# Mutating a nanobody against beta-hydroxyacyl-ACP dehydratase

The target was beta-hydroxyacyl-ACP dehydratase from Nitrospina sp.

Target sequence: MKYSTQIDLSHPSLKGHFPGQPIVPGVVILDEMIKAFRKERGHHCKIQKIPSVKFLLPLEPGAQIEFIFDIANNLVRFTGKCGEKNIMLGQLEYSIAP

Starting nanobody, numbered sequentially along the chain: QVQLVETGGGLVQAGGSLRLSCATSGFTSNVFMVGWYRQAPGKERELVASIIRSGLINYADSVKGRFTISRDNAKNTISLEMNSLKPDDTAVYYCNIIEVDYTLKNNWGQGTQVTVSS

Structure prediction before any mutation:
């Protein structure tokens, strides 16, 4: 099953947060991915593991990023895209709290 | 490379309390998640508690309301306060730090034994 969402990283809370760095740090992109995933699956979603993350291309501040989730049971393959370019790939495992 | 050393394990009676501490060599800006896992004999390692970078805290259902995870950046420690302990909490407890740079790196301690007697 696949879900898709788009997060605007030009939000003022991200602007100027990293003076002297022209790219968005990987941990910030991962923060936004988890927010998007929990928004799609519900806030009872608990992240159990993150087996892998890889950043393929840099993302400039202010860029628009789209997250795509391919969910099989409790395993999620996630992709972060900017236009047609893959920025981030990885896997997470989640559970739903009762 | 981050180094992790767990302390505070031991033998405790059911209903008792125990505090685990994980001394780290330091928290870098690449730290994304810190946590405690446990593994009982014959079982898979399971998440007990975690804190992600945003501050979101996650507990396993079996420990919710009884255990508290905390992180002290000034002391470079991760703690697990365990209250109302049960024999089912008997396991080796592992400290974990996930770092993210170009890829994800898992860092594990050697583990500390917790034994809860009835």
């Amino acid at each position: 099953m696949k879900y898709s969402t788009q997060i605007d990283l030009s939000h003022p809370s991200l602007k100027g947060h990293f003076p002297g760095q022209p790219i968005v740090p990987g941990v910030v992109i991962l923060d936004e991915m988890i927010k998007a995933f929990r928004k799609e699956r519900g806030h009872h979603c608990k992240i159990q593991k993150i087996p892998s993350v890889k950043f393929l291309l840099p993302l400039e501040p202010g860029a628009q990023i789209e997250f795509i989730f391919d969910i099989a049971n409790n395993l999620v393959r996630f992709t972060g895209k900017c236009g047609e370019k893959n920025i981030m790939l990885g896997q997470l495992e989640y559970s739903i709290a009762p | 490379q981050v180094q992790l050393v767990e302390t505070g394990g031991g033998l405790v009676q059911a209903g008792g309390s125990l505090r685990l501490s994980c001394a780290t060599s330091g928290f870098t800006s690449n730290v994304f998640m810190v946590g405690w896992y446990r593994q009982a004999p014959g079982k898979e390692r399971e998440l007990v508690a975690s804190i992600i970078r945003s501050g979101l805290i996650n507990y396993a259902d079996s420990v919710k309301g009884r255990f508290t995870i905390s992180r002290d950046n000034a002391k470079n420690t991760i703690s697990l306060e365990m209250n109302s302990l049960k024999p089912d909490d008997t396991a080796v407890y592992y400290c974990n730090i996930i770092e993210v740079d170009y890829t994800l790196k898992n860092n594990w301690g050697q583990g500390t034994q917790v034994t809860v007697s009835s």

Every structure and every effect of a mutation described here was predicted by computation, not measured.

## Step 1: arginine 53 to leucine, aspartate 101 to glycine

With these mutations, the binder's predicted hold on the target loosened. Arg53, in CDR2, had lain against the target's Val27 and formed a salt bridge with its Asp31, while Asp101 in CDR3 had only grazed the target's Phe55. The variant could not be placed reliably. Leucine cannot pair with a carboxylate, a likely cost, though glycine may also have made CDR3 more flexible. The starting design was kept.

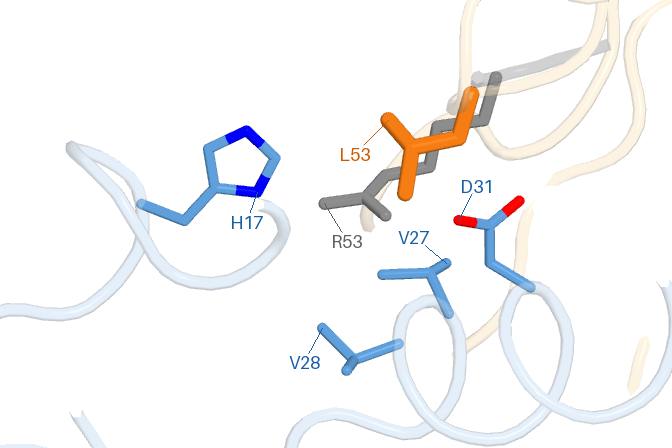
Arginine 53 to leucine near target Val27 and Asp31, with the old side chain gray, the new one orange and target residues blue. Throughout, dashed lines are the polar contacts of just the one model drawn; some don't hold up in repeat predictions, and the text doesn't count them.

## Step 2: phenylalanine 32 to leucine, serine 50 to arginine, serine 54 to aspartate, leucine 104 to threonine

Versus the starting design, this variant was probably the weaker binder, and its position was uncertain. Phe32, in CDR1, had covered the target's Val27, Leu30, Asp31 and Ile50, and Leu104, in CDR3, its Ile50, Ser52 and Val53. Both replacements offered less nonpolar surface. The serines had contributed little contact, but aspartate at 54 may have been repelled by the target's Asp31.

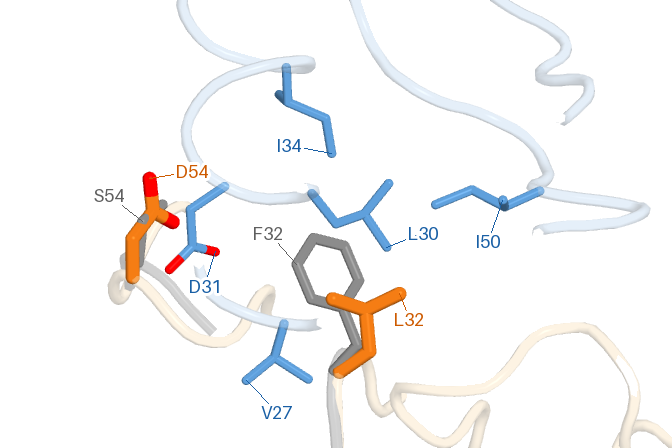
Phenylalanine 32 to leucine and serine 54 to aspartate, overlaid on the earlier pose near target Val27, Leu30, Asp31 and Ile50.

## Step 3: tyrosine 102 to arginine, leucine 104 to tryptophan

This pair was predicted to leave a much poorer binder, with no dependable pose. Binder residues 102 and 104 had made backbone hydrogen bonds to the target's strand at Phe55 and Val53, respectively. Such pairing needs the chains close together, and a bulky tryptophan may have forced them apart.

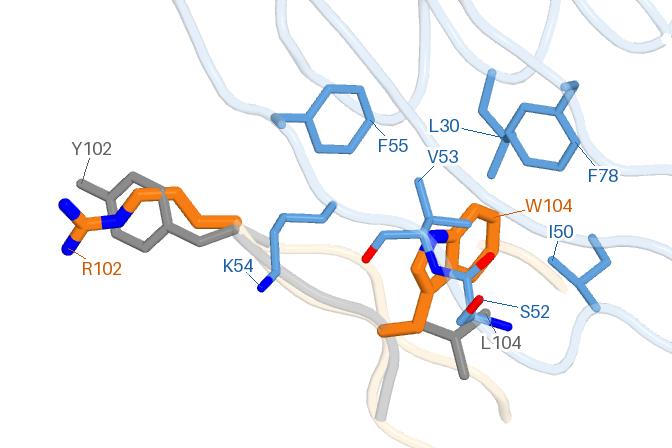
Leucine 104 to tryptophan and tyrosine 102 to arginine, overlaid on the earlier pose near target Ile50, Val53 and Phe55.

## Step 4: asparagine 58 to serine, tyrosine 102 to tryptophan

In the prediction, this mutant looked like an improvement. Trp102 kept the backbone bond to the target's Phe55 and added packing against its Phe55, Leu57 and Pro58, a nonpolar surface suited to a broad ring. In CDR2, Ser58 gave up asparagine's packing on the target's Lys46 and hydrogen bond to its Ile47 backbone. Tryptophan was thus the likelier source of the gain, and both mutations were carried forward.

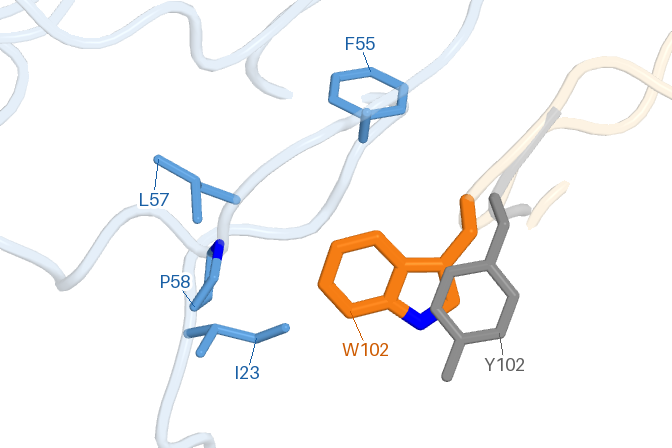
Tyrosine 102 to tryptophan beside target Phe55, Leu57 and Pro58.

## Step 5: serine 54 to tyrosine, serine 58 to aspartate

As modelled, this variant engaged the target more strongly than the best design so far. Ser54 had scarcely reached the target's Asp31, whereas tyrosine lay along the helix over Asp31, Ile34 and Lys35. Asp58 restored packing against the target's Lys46, with a complementary charge. Either could have helped, and both were kept.

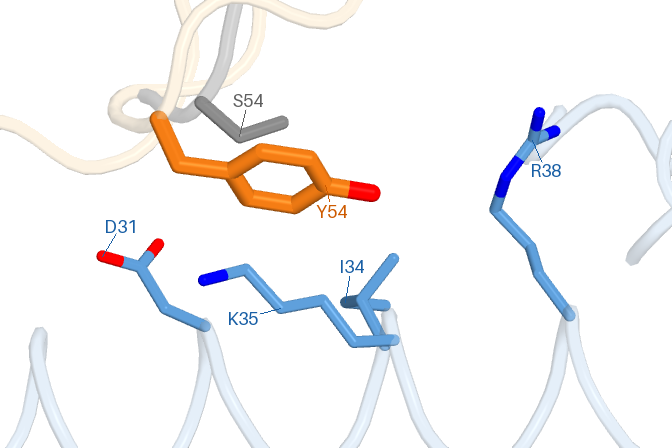
Serine 54 to tyrosine beside target Asp31, Ile34, Lys35 and Arg38.

## Step 6: threonine 28 to serine, leucine 56 to phenylalanine

Introducing these mutations sharply decreased the predicted affinity. Binder position 28, in CDR1, made no lasting contact either way. In CDR2, Leu56 had rested on the target's Arg38, which phenylalanine only brushed. The binder's Asp58 gained a salt bridge to that arginine, but its Tyr54 came away from the target's Ile34 and Lys35, perhaps the greater loss. Neither mutation was kept.

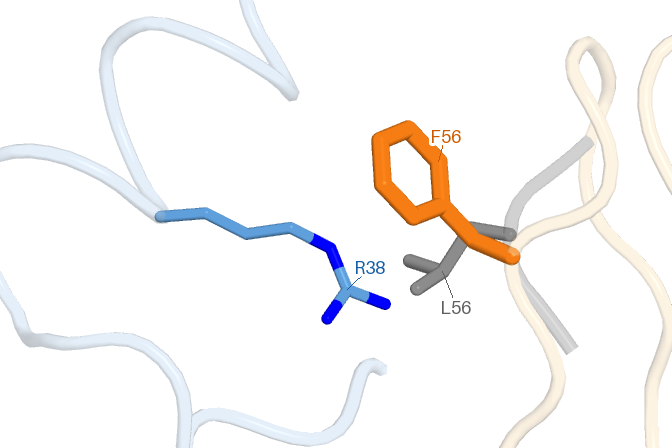
Leucine 56 to phenylalanine beside target Arg38.

## Step 7: arginine 53 to leucine, aspartate 58 to asparagine

With this pair, the computed hold loosened greatly, and no trustworthy pose emerged. The binder lost two charges: the one paired with the target's Asp31 and the one beside its Lys46. Asparagine had been tolerated at 58 in the starting design, so suspicion fell mainly on losing Arg53.

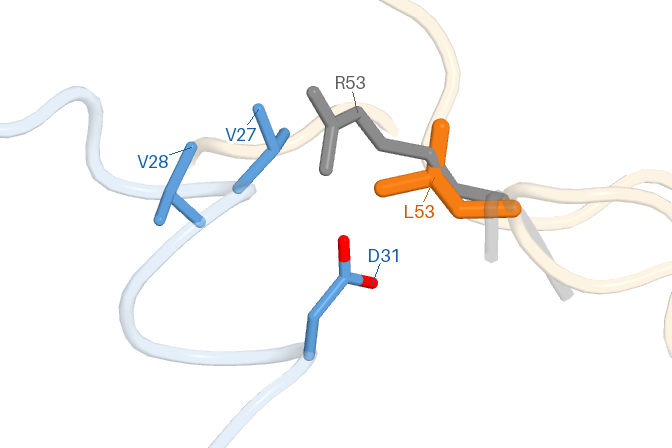
Arginine 53 to leucine, overlaid on the earlier pose near target Val27, Val28 and Asp31.

## Step 8: asparagine 30 to tryptophan, leucine 104 to lysine

Versus the best design so far, this variant was probably a far weaker binder, and it could not be positioned with confidence. Asn30, in CDR1, had only skimmed the target's Val27. Lysine at 104 brought a charge where leucine had met the target's Ile50 and Val53, and burying an unpaired charge is usually costly.

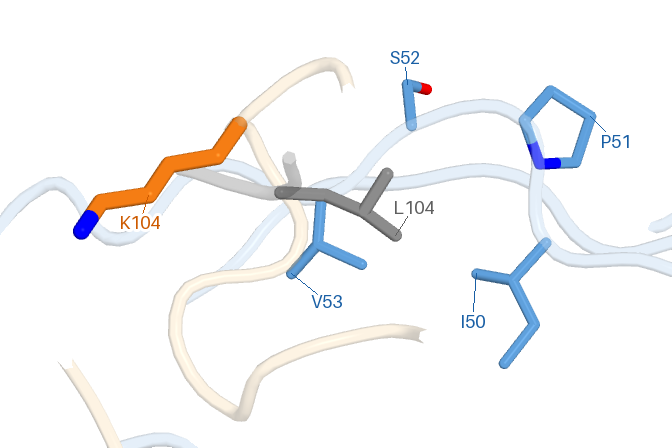
Leucine 104 to lysine, overlaid on the earlier pose near target Ile50, Ser52 and Val53.

## Step 9: serine 29 to threonine, phenylalanine 32 to isoleucine

These CDR1 mutations were predicted to leave a much poorer binder, again without a reliable pose. Ser29 had been marginal, but Phe32 by now spanned the target's Val27, Leu30, Asp31, Ile34 and Ile50. Isoleucine, though hydrophobic, probably lacked the ring's reach.

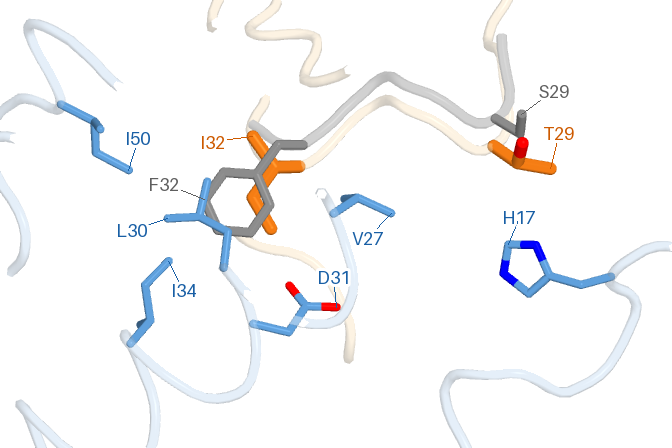
Phenylalanine 32 to isoleucine and serine 29 to threonine near target Val27, Leu30, Ile34 and Ile50.

## Step 10: phenylalanine 32 to leucine, methionine 33 to valine

This mutant looked like a large step backward in the prediction, and its placement was unresolved. The binder's Met33 had only lightly touched the target's Ile47 and Ile50. The loss of the neighbouring ring was the more plausible cause, although valine could also have altered the loop's shape.

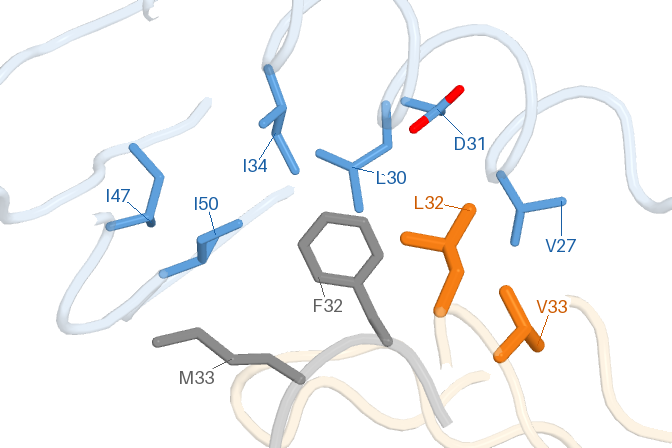
Phenylalanine 32 to leucine and methionine 33 to valine near target Leu30, Ile34, Ile47 and Ile50.

## Step 11: phenylalanine 32 to valine, arginine 53 to asparagine, aspartate 58 to isoleucine, threonine 103 to tryptophan

The modelled variant engaged the target far less strongly than the best design so far and had no settled pose. It gave up the CDR1 ring, the salt bridge to the target's Asp31 and the charge beside its Lys46. It also added bulk in CDR3, where threonine had just reached the target's Val53 and Lys54. No single cause could be separated out.

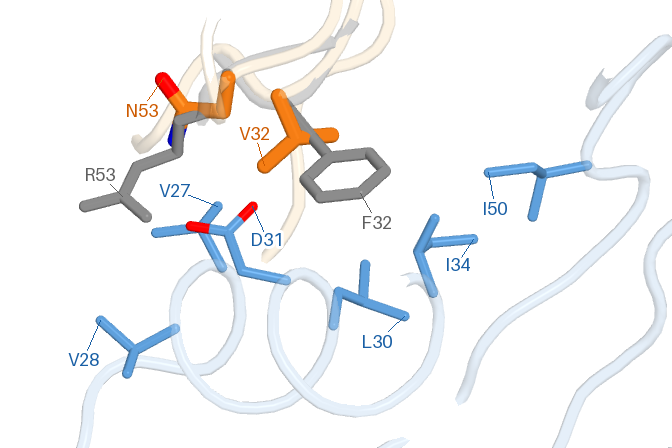
Phenylalanine 32 to valine and arginine 53 to asparagine, overlaid on the earlier pose near target Val27, Leu30 and Asp31.

## Step 12: threonine 28 to serine, valine 31 to threonine, leucine 56 to phenylalanine, tyrosine 59 to glutamine

Introducing these four mutations increased the predicted affinity, and all were carried forward. Phe56 now lay against the target's Arg38, which also gained a hydrogen bond from the binder's Tyr54 and a salt bridge with its Asp58. Aromatic and acidic neighbours both suit arginine's flat, positive end. Asp58 also hydrogen-bonded to the target's Ile47 backbone.

Two of these mutations had fared badly in step 6, so the difference lay with Thr31, Gln59 or both. Their own contacts did not explain it: the binder's Thr31, like Ser28, made no consistent contact, and Gln59 simply kept tyrosine's backbone bond to the target's Lys46.

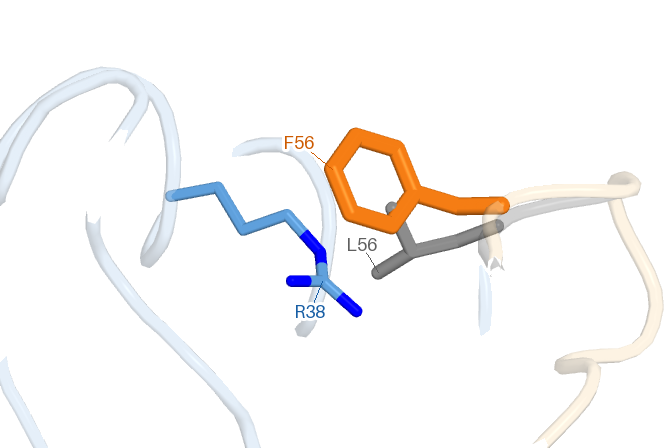
Leucine 56 to phenylalanine beside target Arg38.

## Step 13: threonine 103 to valine, leucine 104 to methionine

With these CDR3 mutations, the predicted hold loosened markedly. Val103 hardly met the target. Met104 still packed on the target's Ile50, Ser52 and Val53, but the backbone bond to Val53 disappeared. The binder's Phe32 also lost the target's Ile50, and its Ile52 and Tyr54 lost the target's Ile34. Even conservative changes here seemed to unsettle the wider interface.

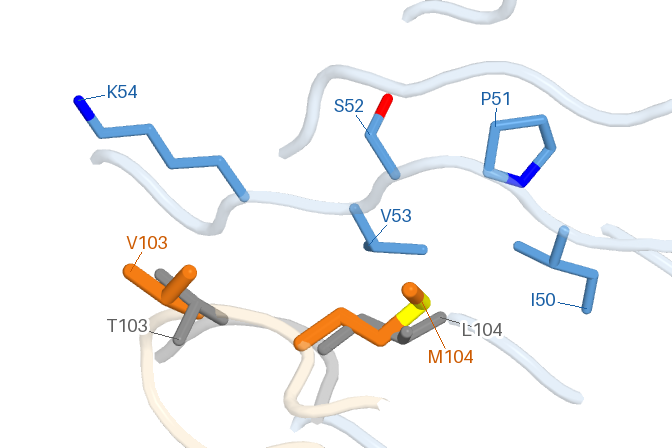
Leucine 104 to methionine and threonine 103 to valine beside target Ile50, Ser52, Val53 and Lys54.

## Step 14: phenylalanine 32 to serine, isoleucine 52 to leucine, tyrosine 54 to aspartate, valine 100 to isoleucine

Versus the best design so far, this variant was probably much the weaker binder. Ser32 and Asp54 barely reached the target helix that the two rings had covered, and the hydrogen bond to its Arg38 vanished. Leu52 stayed on the target's Ile34, Ile100 added its Gly26 and Val27 to Leu30 and Phe55, and the binder's Met33 settled onto the target's Ile50. These gains apparently could not make up for the rings.

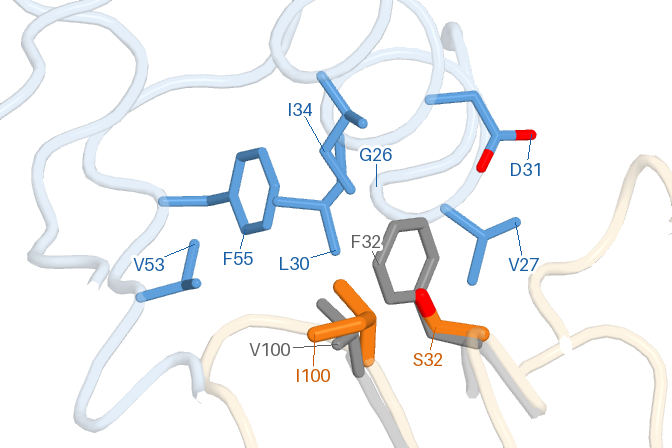
Valine 100 to isoleucine and phenylalanine 32 to serine near target Gly26, Val27, Leu30 and Phe55.

## Step 15: arginine 53 to threonine, tyrosine 54 to tryptophan

This pair was predicted to leave a far poorer binder. Thr53 lost the salt bridge and all regular contact. Trp54 packed only on the target's Asp31, giving up Ile34, Lys35 and the bond to Arg38, so the larger ring covered less. In CDR3, Val100 traded the target's Leu30 for Gly26, and Leu104 left its Ser52.

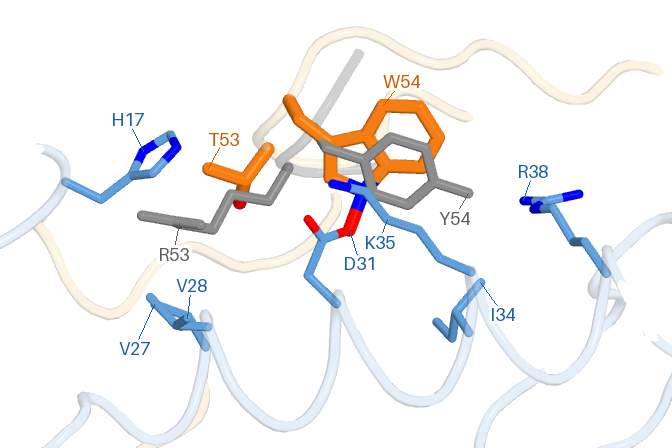
Tyrosine 54 to tryptophan and arginine 53 to threonine near target Asp31, Ile34, Lys35 and Arg38.

## Step 16: phenylalanine 32 to methionine, aspartate 101 to valine, tryptophan 102 to arginine, threonine 103 to aspartate

In the prediction, this mutant looked like a major setback, with no credible pose. Binder positions 101 and 103 had made only slight contact. More likely, flexible methionine and charged arginine were poor substitutes for the rings on the target's helix and on its Phe55, Leu57 and Pro58.

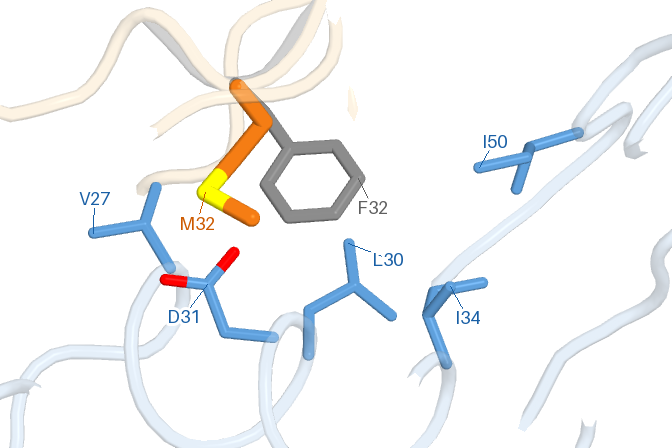
Phenylalanine 32 to methionine, overlaid on the earlier pose near target Val27, Leu30, Ile34 and Ile50.

## Step 17: tyrosine 54 to serine, phenylalanine 56 to isoleucine, aspartate 58 to asparagine, tryptophan 102 to glycine

As computed, this variant engaged the target far less strongly than the best design so far, and its pose shifted. Ile56 still packed on the target's Arg38, but Ser54 and Asn58 lost their polar links to it, Asn58 holding only the target's Ile47. Gly102 kept the backbone bond to the target's Phe55 without any packing, and the binder's Val100 left the target's Leu30. Backbone bonds apparently could not compensate for the missing side chains.

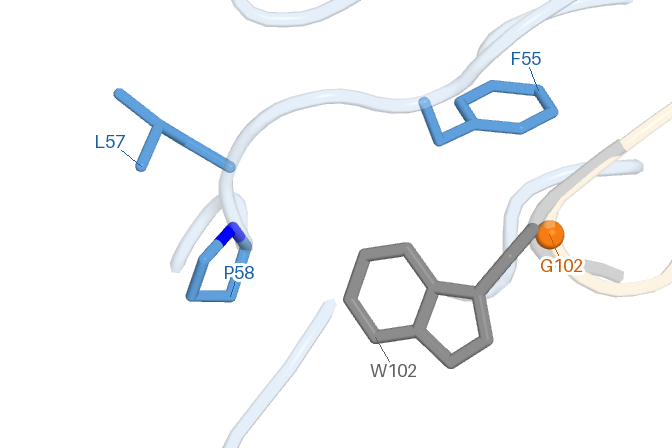
Tryptophan 102 to glycine beside target Phe55, Leu57 and Pro58.

## What this target wants from a binder

The best design overall came from step 12. It had a confidently modelled interface and was predicted to bind far better than the starting nanobody, from which it differed at Ser28, Thr31, Tyr54, Phe56, Asp58, Gln59 and Trp102.

Final sequence: QVQLVETGGGLVQAGGSLRLSCATSGFSSNTFMVGWYRQAPGKERELVASIIRYGFIDQADSVKGRFTISRDNAKNTISLEMNSLKPDDTAVYYCNIIEVDWTLKNNWGQGTQVTVSS

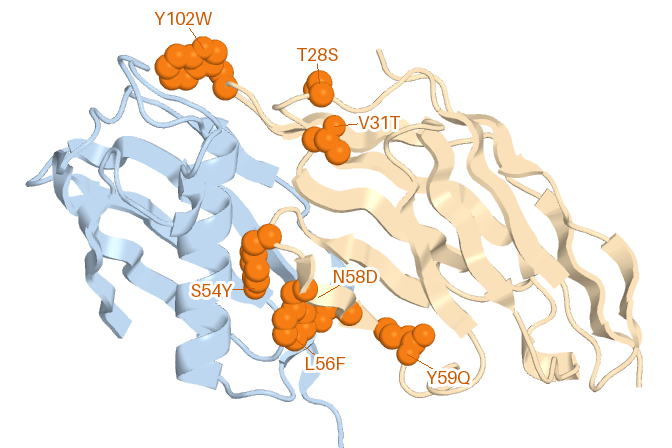
The final complex, with the target pale blue, the binder pale orange and side chains that differ from the start as orange spheres.

Because mutations always came in groups, these preferences were inferred. Along the target's helix, the predictions favored the binder's Phe32 on the nonpolar patch around Val27, Leu30 and Ile34, its Arg53 paired with Asp31, and its Tyr54 lying over Ile34 and Lys35. The target's Arg38 was best served by a hydrogen-bonding tyrosine at 54, an aspartate at 58 and a hydrophobic residue at 56, where phenylalanine's success depended on context. The binder's framework added a salt bridge from Asp61 to the target's Lys46 and a hydrogen bond from Tyr37 to its Gln48 backbone.

Along the target's strand, the predictions favored backbone pairing with Val53 and Phe55, supported by the binder's Leu104, a compact nonpolar Val100 and a broad Trp102 reaching the target's Leu57 and Pro58.

They disfavored every variant that replaced the binder's Phe32, Arg53 or Leu104, even with similar chemistry, and every variant with aspartate at 54 or arginine at 102.